# Designing a nanobody against a molybdopterin synthase subunit

The target is the molybdopterin synthase sulfur carrier subunit from Betaproteobacteria.

Target sequence: MKIRILFFASLREQLGTGAEEIELPADVATVSALRAHLKARGGAYAKAFADKSLVRIAVNQEMVSPADAVKQGDEVAFFPPVTGG

Starting nanobody, numbered sequentially rather than by an antibody scheme: QVQLVESGGGLVQAGGSLRLSCAASGSTSPPILMGWYRQAPGKQREVVATSWIGHDPRYADSVKGRFTISRDNDKNTVDLQMNNLKPEDTADYYCRANYLSGETGMYSYWGQGTQVTVSS

A model of the two together, with the target as the first chain:
């Protein structure tokens, strides 16, 4: 499954990239599984996606829940907590 | 209350061009996303082009190379230049603006739509 991911604000800075196209195993099919997959990369990803981190996620321009599906061709955006402004 | 105002739709012959324009007002913060969506009769609304702040624009495959989205963050406007139009581009075109909301959400606002008809 191929998707495009976007990182915003401090996540973009922390990870050193704003966007990537990623090939996922077929069993990585939910928002929560995708987050865990990225966390497993280690380094900056393990810090950014630590279990306590308040990362917001949108799929195809809509906010989602951890159990929601991720499908072929989806755009998945990751946002850090907004500090008001 | 955020308000989106679209303009620029109309009737055009295949191969022609149109430029759609959209202005967002009513918020002190710029939207995180502005974009254009379309809905043809009997079809679901689909994304045409999106402009996330800080990212290169993204386009639906069916319009790539023919359409160009451009965004002015100072004026909170987004335009869609549509070149080499085809009959299958016939649809209602909707402007969308998304704003981040506190810790938990993202609010979407939609324009009323502007009709584009491409005759063969």
């Amino acid at each position: 499954m191929k998707i495009r991911i976007l990182f915003f604000a401090s996540l973009r800075e922390q990870l050193g990239t704003g966007a990537e196209e990623i090939e996922l195993p077929a069993d990585v099919a939910t928002v929560s599984a995708l987050r865990a997959h990225l966390k497993a990369r280690g380094g900056a990803y393990a810090k950014a996606f630590a279990d306590k981190s308040l990362v917001r996620i949108a799929v195809n321009q809509e906010m989602v829940s951890p159990a929601d599906a991720v499908k072929q061709g989806d755009e998945v955006a990751f946002f850090p907590p907004v500090t008001g402004g | 209350q955020v308000q989106l105002v679209e303009s620029g739709g109309g009737l055009v012959q295949a191969g022609g061009s149109l430029r759609l324009s959209c202005a967002a007002s009513g918020s002190t913060s710029p939207p995180i996303l502005m974009g254009w969506y379309r809905q043809a009769p009997g079809k679901q609304r689909e994304v045409v082009a999106t402009s996330w702040i800080g990212h290169d624009p993204r386009y639906a495959d069916s319009v790539k190379g023919r359409f160009t989205i451009s965004r002015d963050n100072d004026k909170n406007t987004v335009d869609l230049q549509m070149n080499n139009l085809k009959p299958e581009d016939t649809a209602d075109y909707y402007c969308r603006a998304n704003y981040l909301s506190g810790e938990t959400g993202m609010y979407s606002y939609w324009g009323q739509g502007t009709q584009v008809t491409v005759s063969s």

All structures and binding outcomes here are computed predictions, not laboratory measurements.

## 1. Isoleucine 32

Problem: The binder's Ile32, in CDR1, rests against the target's Phe8. What happens if we swap isoleucine 32 to asparagine?

Solution: The design is predicted to bind worse, so the starting sequence remains the baseline. No reliable pose emerges, but a polar amide is probably a poorer partner than a hydrocarbon for an aromatic ring.

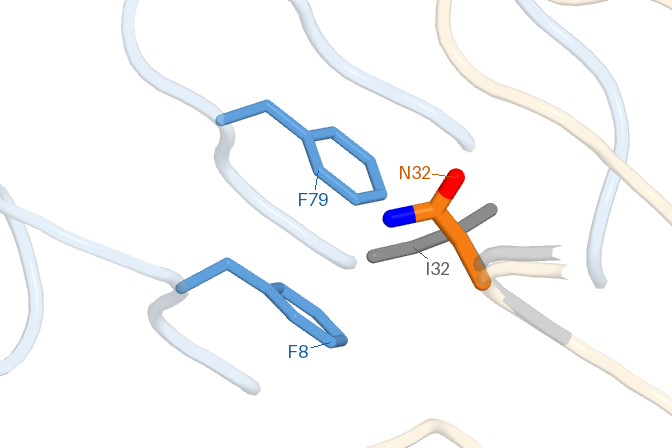
Isoleucine 32 (gray) to asparagine (orange), with the target's Phe8 and Phe79 in blue. Dashes in these pictures mark polar contacts in a single prediction; the discussion ignores those that don't recur across predictions.

## 2. Leucine 33 and arginine 96

Problem: The binder's Leu33 and Arg96 both lie against target Gln61. Arg96 also hydrogen-bonds to that residue's backbone and forms a salt bridge with target Glu62. How do leucine 33 to tryptophan and arginine 96 to tyrosine fare together?

Solution: The pair underperforms badly in silico and cannot be placed with confidence. Tyrosine lacks the charge for a salt bridge and tryptophan may crowd Gln61, so either could be responsible.

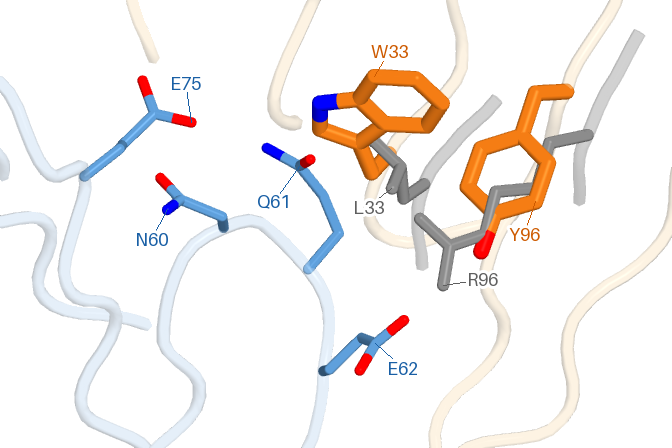
Arginine 96 to tyrosine and leucine 33 to tryptophan, with target Asn60, Gln61, Glu62 and Glu75.

## 3. Leucine 100 and methionine 106

Problem: In the binder's CDR3, Leu100 meets target Phe79, while Met106 lies along target Glu62 and Met63. What follows from leucine 100 to threonine plus methionine 106 to aspartate?

Solution: This is expected to be a much weaker binder, and its pose is uncertain. Both swaps remove hydrophobic surface, and the aspartate may also be repelled by Glu62.

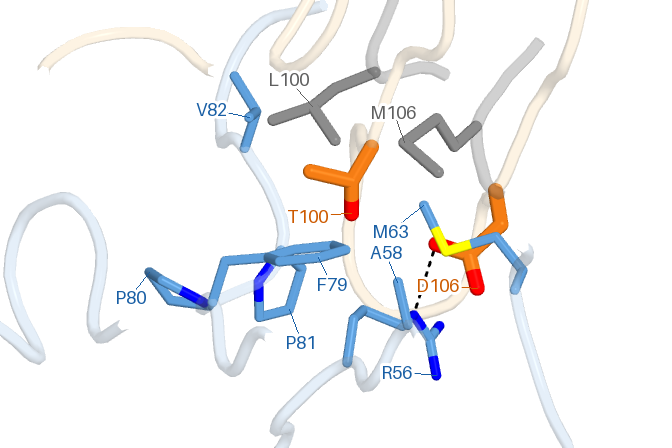
Leucine 100 to threonine and methionine 106 to aspartate, with target residues including Arg56, Met63, Phe79 and Val82.

## 4. Tyrosine 99

Problem: The binder's Tyr99 sits in CDR3 without any lasting target contact. What does tyrosine 99 to leucine do?

Solution: Predicted binding is essentially unchanged, and the swap is not kept. Leucine makes no consistent contact either.

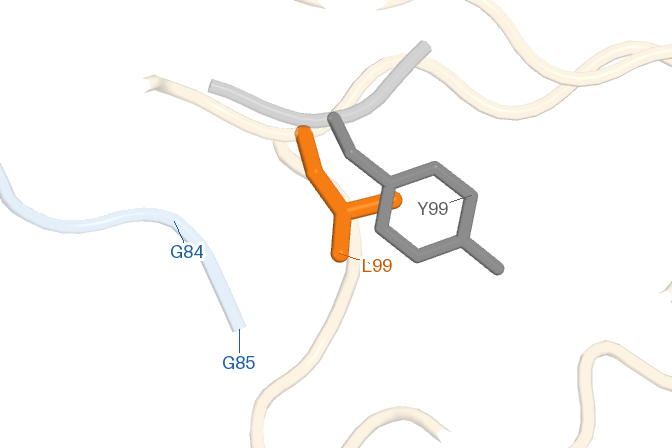
Tyrosine 99 to leucine, with target Gly84 and Gly85.

## 5. Tryptophan 52

Problem: The binder's Trp52, in CDR2, nestles among target Leu6, Phe8, Gln61, Ala77 and Phe79 and hydrogen-bonds to Glu75. How does tryptophan 52 to histidine compare?

Solution: The modelled interface deteriorates, leaving no trustworthy pose. Histidine can still donate a hydrogen bond, but its smaller, more polar ring probably cannot cover this largely hydrophobic patch.

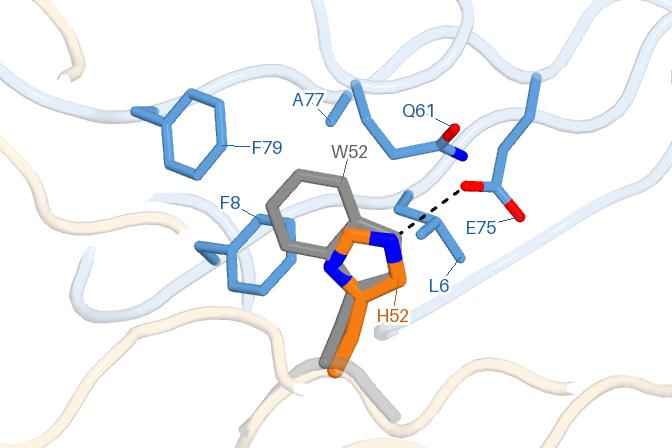
Tryptophan 52 to histidine, with target Leu6, Phe8, Gln61, Glu75, Ala77 and Phe79.

## 6. Threonine 50 and isoleucine 53

Problem: Also in CDR2, Thr50 grazes target Gln61 and Glu75, and Ile53 just reaches target Phe8. What comes of threonine 50 to asparagine with isoleucine 53 to phenylalanine?

Solution: The combination is computed to be unfavorable, with no dependable placement on the target. Both swaps replace beta-branched residues near the binder's Trp52 and might disturb how the loop presents it.

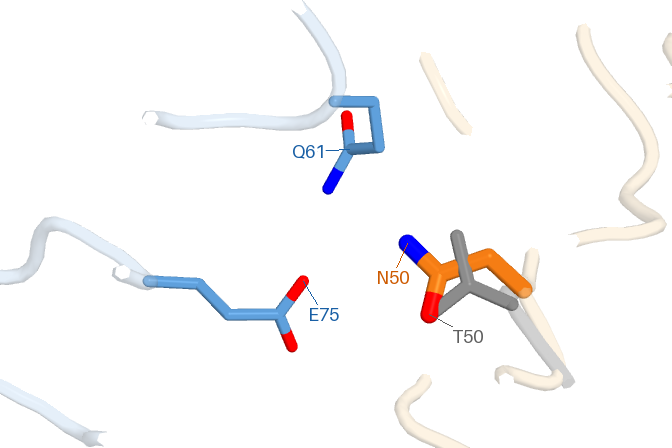
Threonine 50 to asparagine, with target Gln61 and Glu75.

## 7. Isoleucine 32 and tryptophan 52

Problem: The binder's Ile32 and Trp52 share target Phe8, with Trp52 also covering the patch beside it. What if we combine isoleucine 32 to arginine with tryptophan 52 to methionine?

Solution: The design is predicted to bind far worse, and its geometry is unresolved. Putting a charge beside Phe8 while removing a broad, flat ring plausibly undermines the hydrophobic packing, in line with designs 1 and 5.

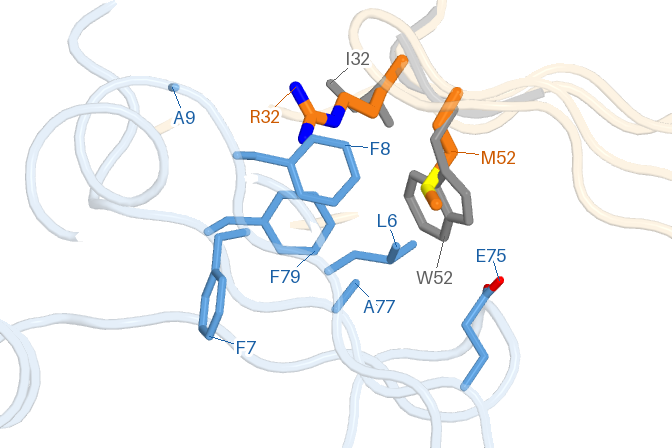
Tryptophan 52 to methionine and isoleucine 32 to arginine, laid onto the baseline's pose, with target residues including Leu6, Phe8 and Phe79.

## 8. Threonine 104 and glycine 105

Problem: The binder's Thr104 and Gly105, in CDR3, only brush target Arg56 and Met63. What is the effect of threonine 104 to asparagine and glycine 105 to serine?

Solution: The design performs about as well as the baseline in silico and is not carried forward. Asn104 skims target Arg56, Ile57, Met63 and Val64, while Ser105 lightly meets Met63. Such glancing contacts probably contribute little either way.

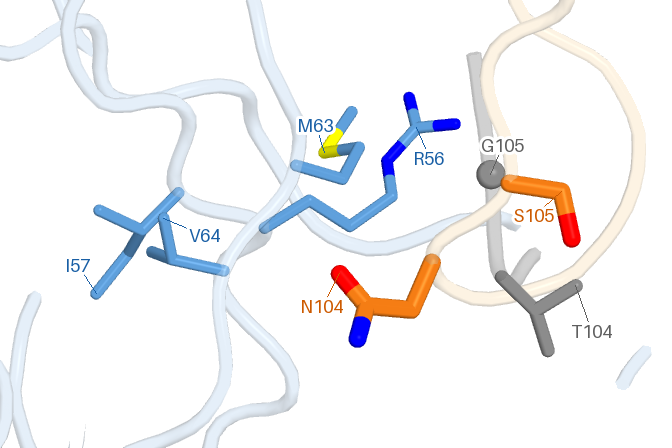
Threonine 104 to asparagine and glycine 105 to serine, with target Arg56, Ile57, Met63 and Val64.

## 9. Histidine 55

Problem: The binder's His55, in CDR2, sits against target Leu6, Phe8 and Gly18 and hydrogen-bonds to the backbone of Phe7. How does histidine 55 to asparagine fare?

Solution: A weaker binder is expected, and no clear pose is found. Asparagine can mimic some of histidine's hydrogen bonding, which suggests that the ring's reach and packing surface matter here.

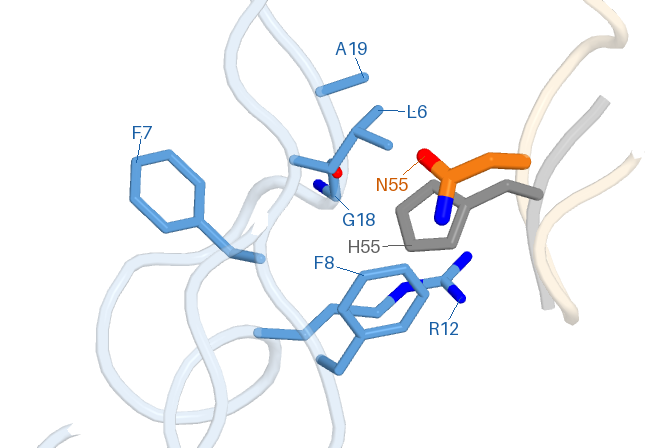
Histidine 55 to asparagine, with target residues including Leu6, Phe7, Phe8 and Gly18.

## 10. Leucine 33

Problem: The binder's Leu33, in CDR1, leans on target Gln61. What does leucine 33 to threonine do by itself?

Solution: It underperforms in silico, without a reliable pose to inspect. The shorter, more polar threonine may fail to reach and cover the glutamine side chain.

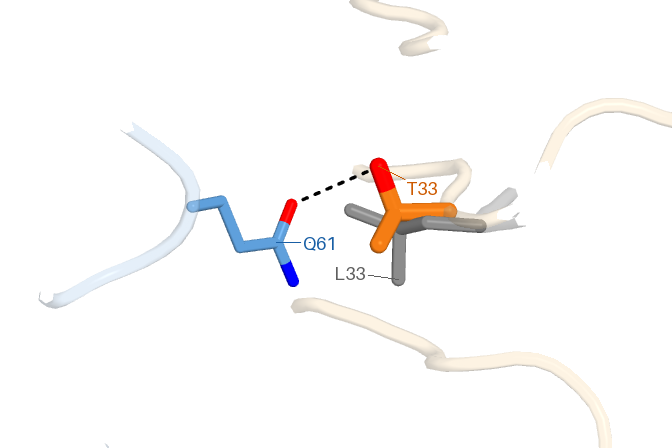
Leucine 33 to threonine, with target Gln61.

## 11. Leucine 33 and arginine 96

Problem: The binder's Leu33 and Arg96 contact target Gln61, and Arg96 pairs with target Glu62. What about leucine 33 to phenylalanine with arginine 96 to aspartate?

Solution: These swaps are computed to be unfavorable, so the starting sequence is still the baseline. The pose is uncertain, but aspartate would put a negative charge near Glu62 where a positive one had been. The phenylalanine's effect cannot be separated out.

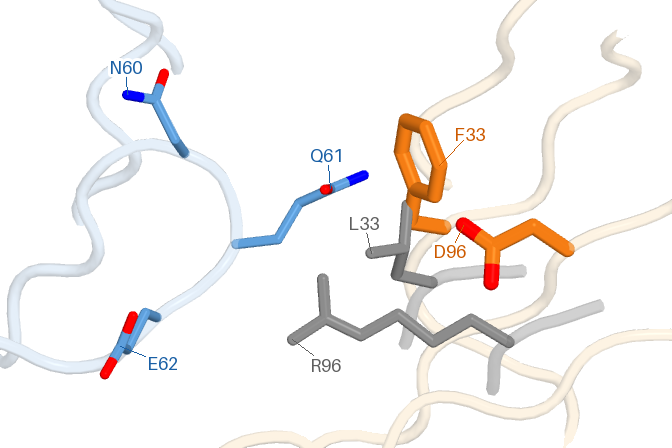
Arginine 96 to aspartate and leucine 33 to phenylalanine, with target Asn60, Gln61 and Glu62.

## 12. Leucine 33 and glycine 102

Problem: The binder's Leu33 touches target Gln61, and the backbone of Gly102, in CDR3, hydrogen-bonds to target Arg56. What happens with leucine 33 to methionine and glycine 102 to alanine?

Solution: The modelled interface improves, and both swaps enter the baseline. Met33 maintains the Gln61 contact, while Ala102 keeps the hydrogen bond and adds packing against target Val82. The new methyl group may fill a gap or steady the loop, and flexible methionine may fit Gln61 well, but neither swap is tested alone.

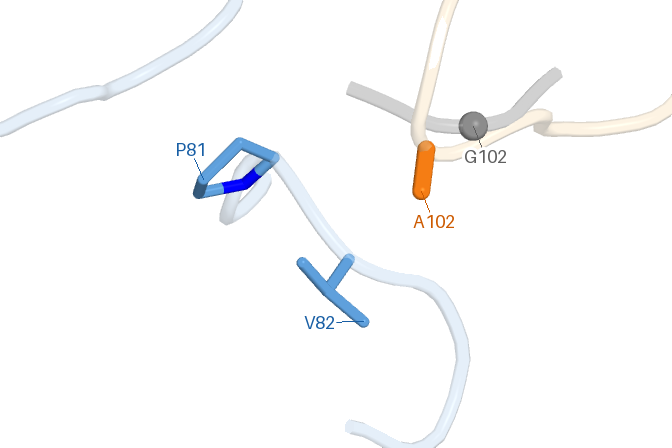
Glycine 102 to alanine, with target Pro81 and Val82.

## 13. Arginine 58 and leucine 100

Problem: The binder's Arg58, in CDR2, forms a salt bridge with target Glu75 and presses against the like-charged target Arg4. Leu100 contacts target Phe79. How do arginine 58 to lysine and leucine 100 to isoleucine compare?

Solution: Predicted binding stays about level, and the baseline stands. Lys58 only grazes target Arg4, Gly73 and Glu75. Ile100 still meets Phe79, though the binder's Trp52 no longer does. Less repulsion from Arg4 may offset the lost salt bridge.

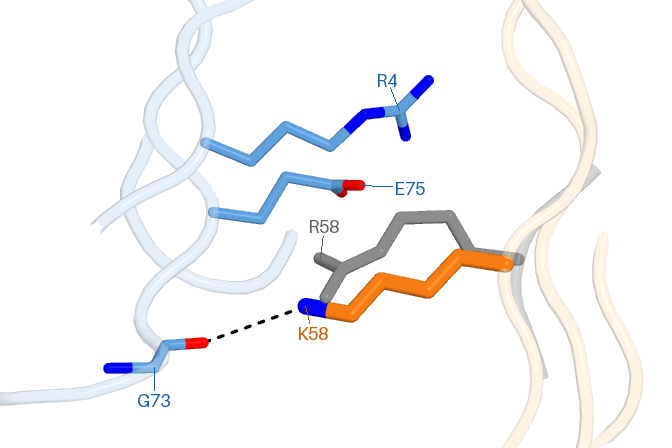
Arginine 58 to lysine, with target Arg4, Gly73 and Glu75.

## 14. Arginine 58 and leucine 100

Problem: The baseline retains Arg58 beside target Arg4 and Glu75, and Leu100 on target Phe79. What follows from arginine 58 to aspartate and leucine 100 to arginine?

Solution: The design is predicted to bind worse and is dropped. Arg100 lies against target Phe79 and Val82 and hydrogen-bonds to the backbone of Pro80, but Asp58 sits near the similarly negative Glu75. The binder also loses Trp52's packing with target Ala77 and Ala102's hydrogen bond to target Arg56. The repulsion and these losses probably outweigh the gains.

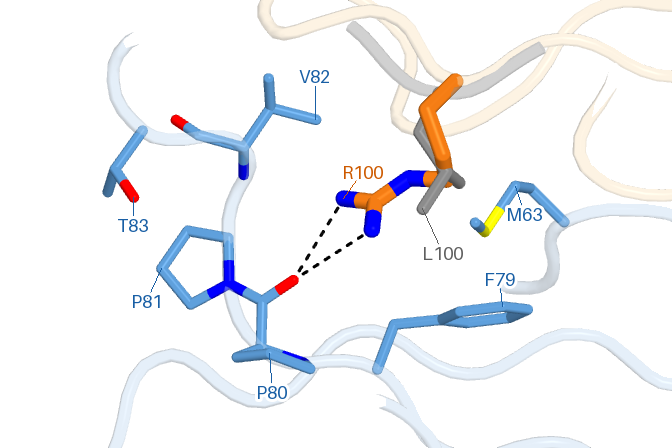
Leucine 100 to arginine, with target residues including Phe79, Pro80 and Val82.

## 15. Tyrosine 99

Problem: The binder's Tyr99 still has no stable target contact. What does tyrosine 99 to leucine do now that the baseline carries Met33 and Ala102?

Solution: This time it outperforms the baseline in silico and is kept. Leu99 has no regular target partner, and the binder's Trp52 loses its packing with target Phe79, so the contacts do not explain the gain. The contrast with design 4 suggests that a swap's effect can depend on the surrounding sequence.

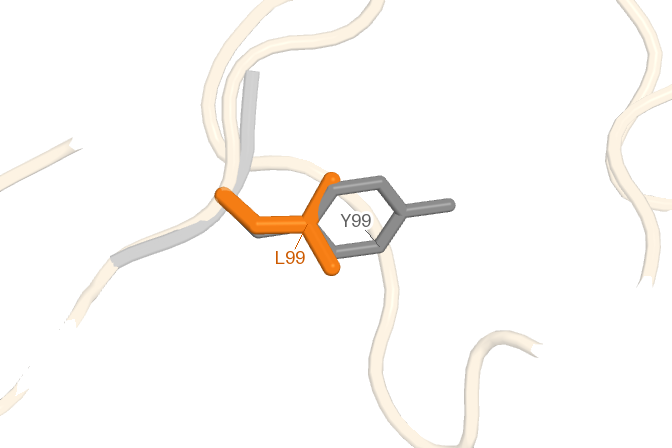
Tyrosine 99 to leucine, with no target residue close enough to draw.

## 16. Serine 108

Problem: The binder's Ser108, in CDR3, makes no sustained contact with the target. What happens with serine 108 to threonine?

Solution: The modelled interface deteriorates sharply, and serine stays. Thr108 gains no steady contact, while packing is lost between binder Trp52 and target Glu75, and between binder Met106 and target Gln61. The extra methyl group may act indirectly by shifting the loop.

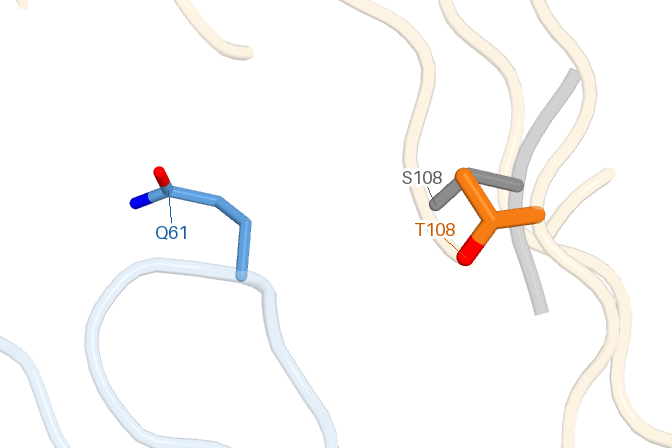
Serine 108 to threonine, with target Gln61.

## 17. Tyrosine 107

Problem: The neighboring Tyr107 in the binder also lacks a persistent target contact. What happens with tyrosine 107 to aspartate?

Solution: The design is expected to be a stronger binder and becomes the baseline. Asp107 does not steadily engage the target, and binder Met106 loses its packing with target Glu62, so the contacts leave this gain unexplained.

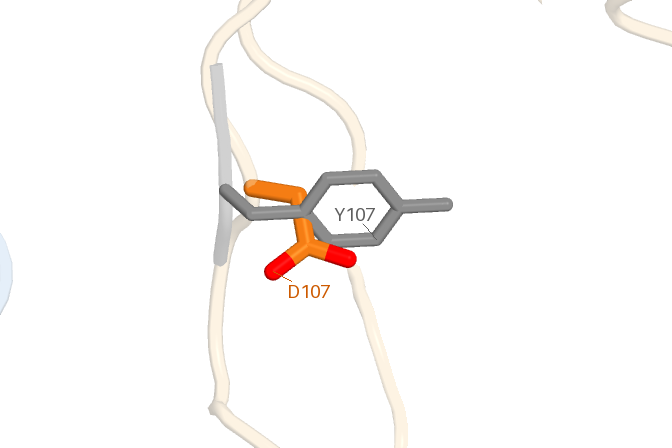
Tyrosine 107 to aspartate, with no target residue near enough to show.

## The resulting nanobody

The best design is design 17, which carries leucine 33 to methionine, tyrosine 99 to leucine, glycine 102 to alanine and tyrosine 107 to aspartate. It is predicted to bind far better than the starting nanobody, with moderate confidence in the modelled interface.

Final sequence: QVQLVESGGGLVQAGGSLRLSCAASGSTSPPIMMGWYRQAPGKQREVVATSWIGHDPRYADSVKGRFTISRDNDKNTVDLQMNNLKPEDTADYYCRANLLSAETGMDSYWGQGTQVTVSS

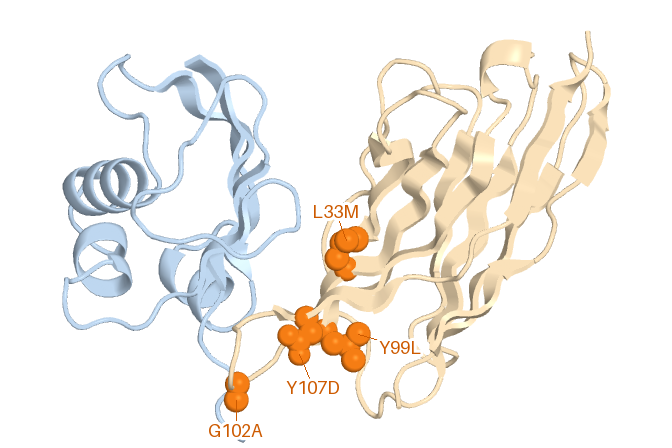
The final complex, with the target in pale blue, the binder in pale orange and side chains that differ from the start as orange spheres.

## What this target wants from a binder

The predictions favor hydrophobic and aromatic cover around the target's Leu6 and Phe8. The binder supplies it with Ile32, Ile53 and the rings of Trp52 and His55, which also hydrogen-bond to target Glu75 and the Phe7 backbone, respectively. The smaller or more polar replacements tried at 32, 52 and 55 each weaken predicted binding.

Around target Gln61 and Glu62, the models favor a long nonpolar side chain at binder position 33 and a positive arginine at 96, although Arg96 is only ever changed alongside 33. The binder's Tyr37 and Asn98 hydrogen-bond to Gln61, and its Gly54 backbone to target Arg12, but these positions are untested.

Toward target Met63, Phe79 and Val82, the favored design offers nonpolar Leu100 and Met106, with a small Ala102 whose backbone bonds to target Arg56. Designs with aspartate at 58, 96 or 106, near the target's glutamates, all underperform in silico, though each includes a second swap.

Finally, CDR3 positions without steady target contacts still matter. In the improved background, the predictions favor leucine at 99 and aspartate at 107, and strongly disfavor threonine in place of Ser108.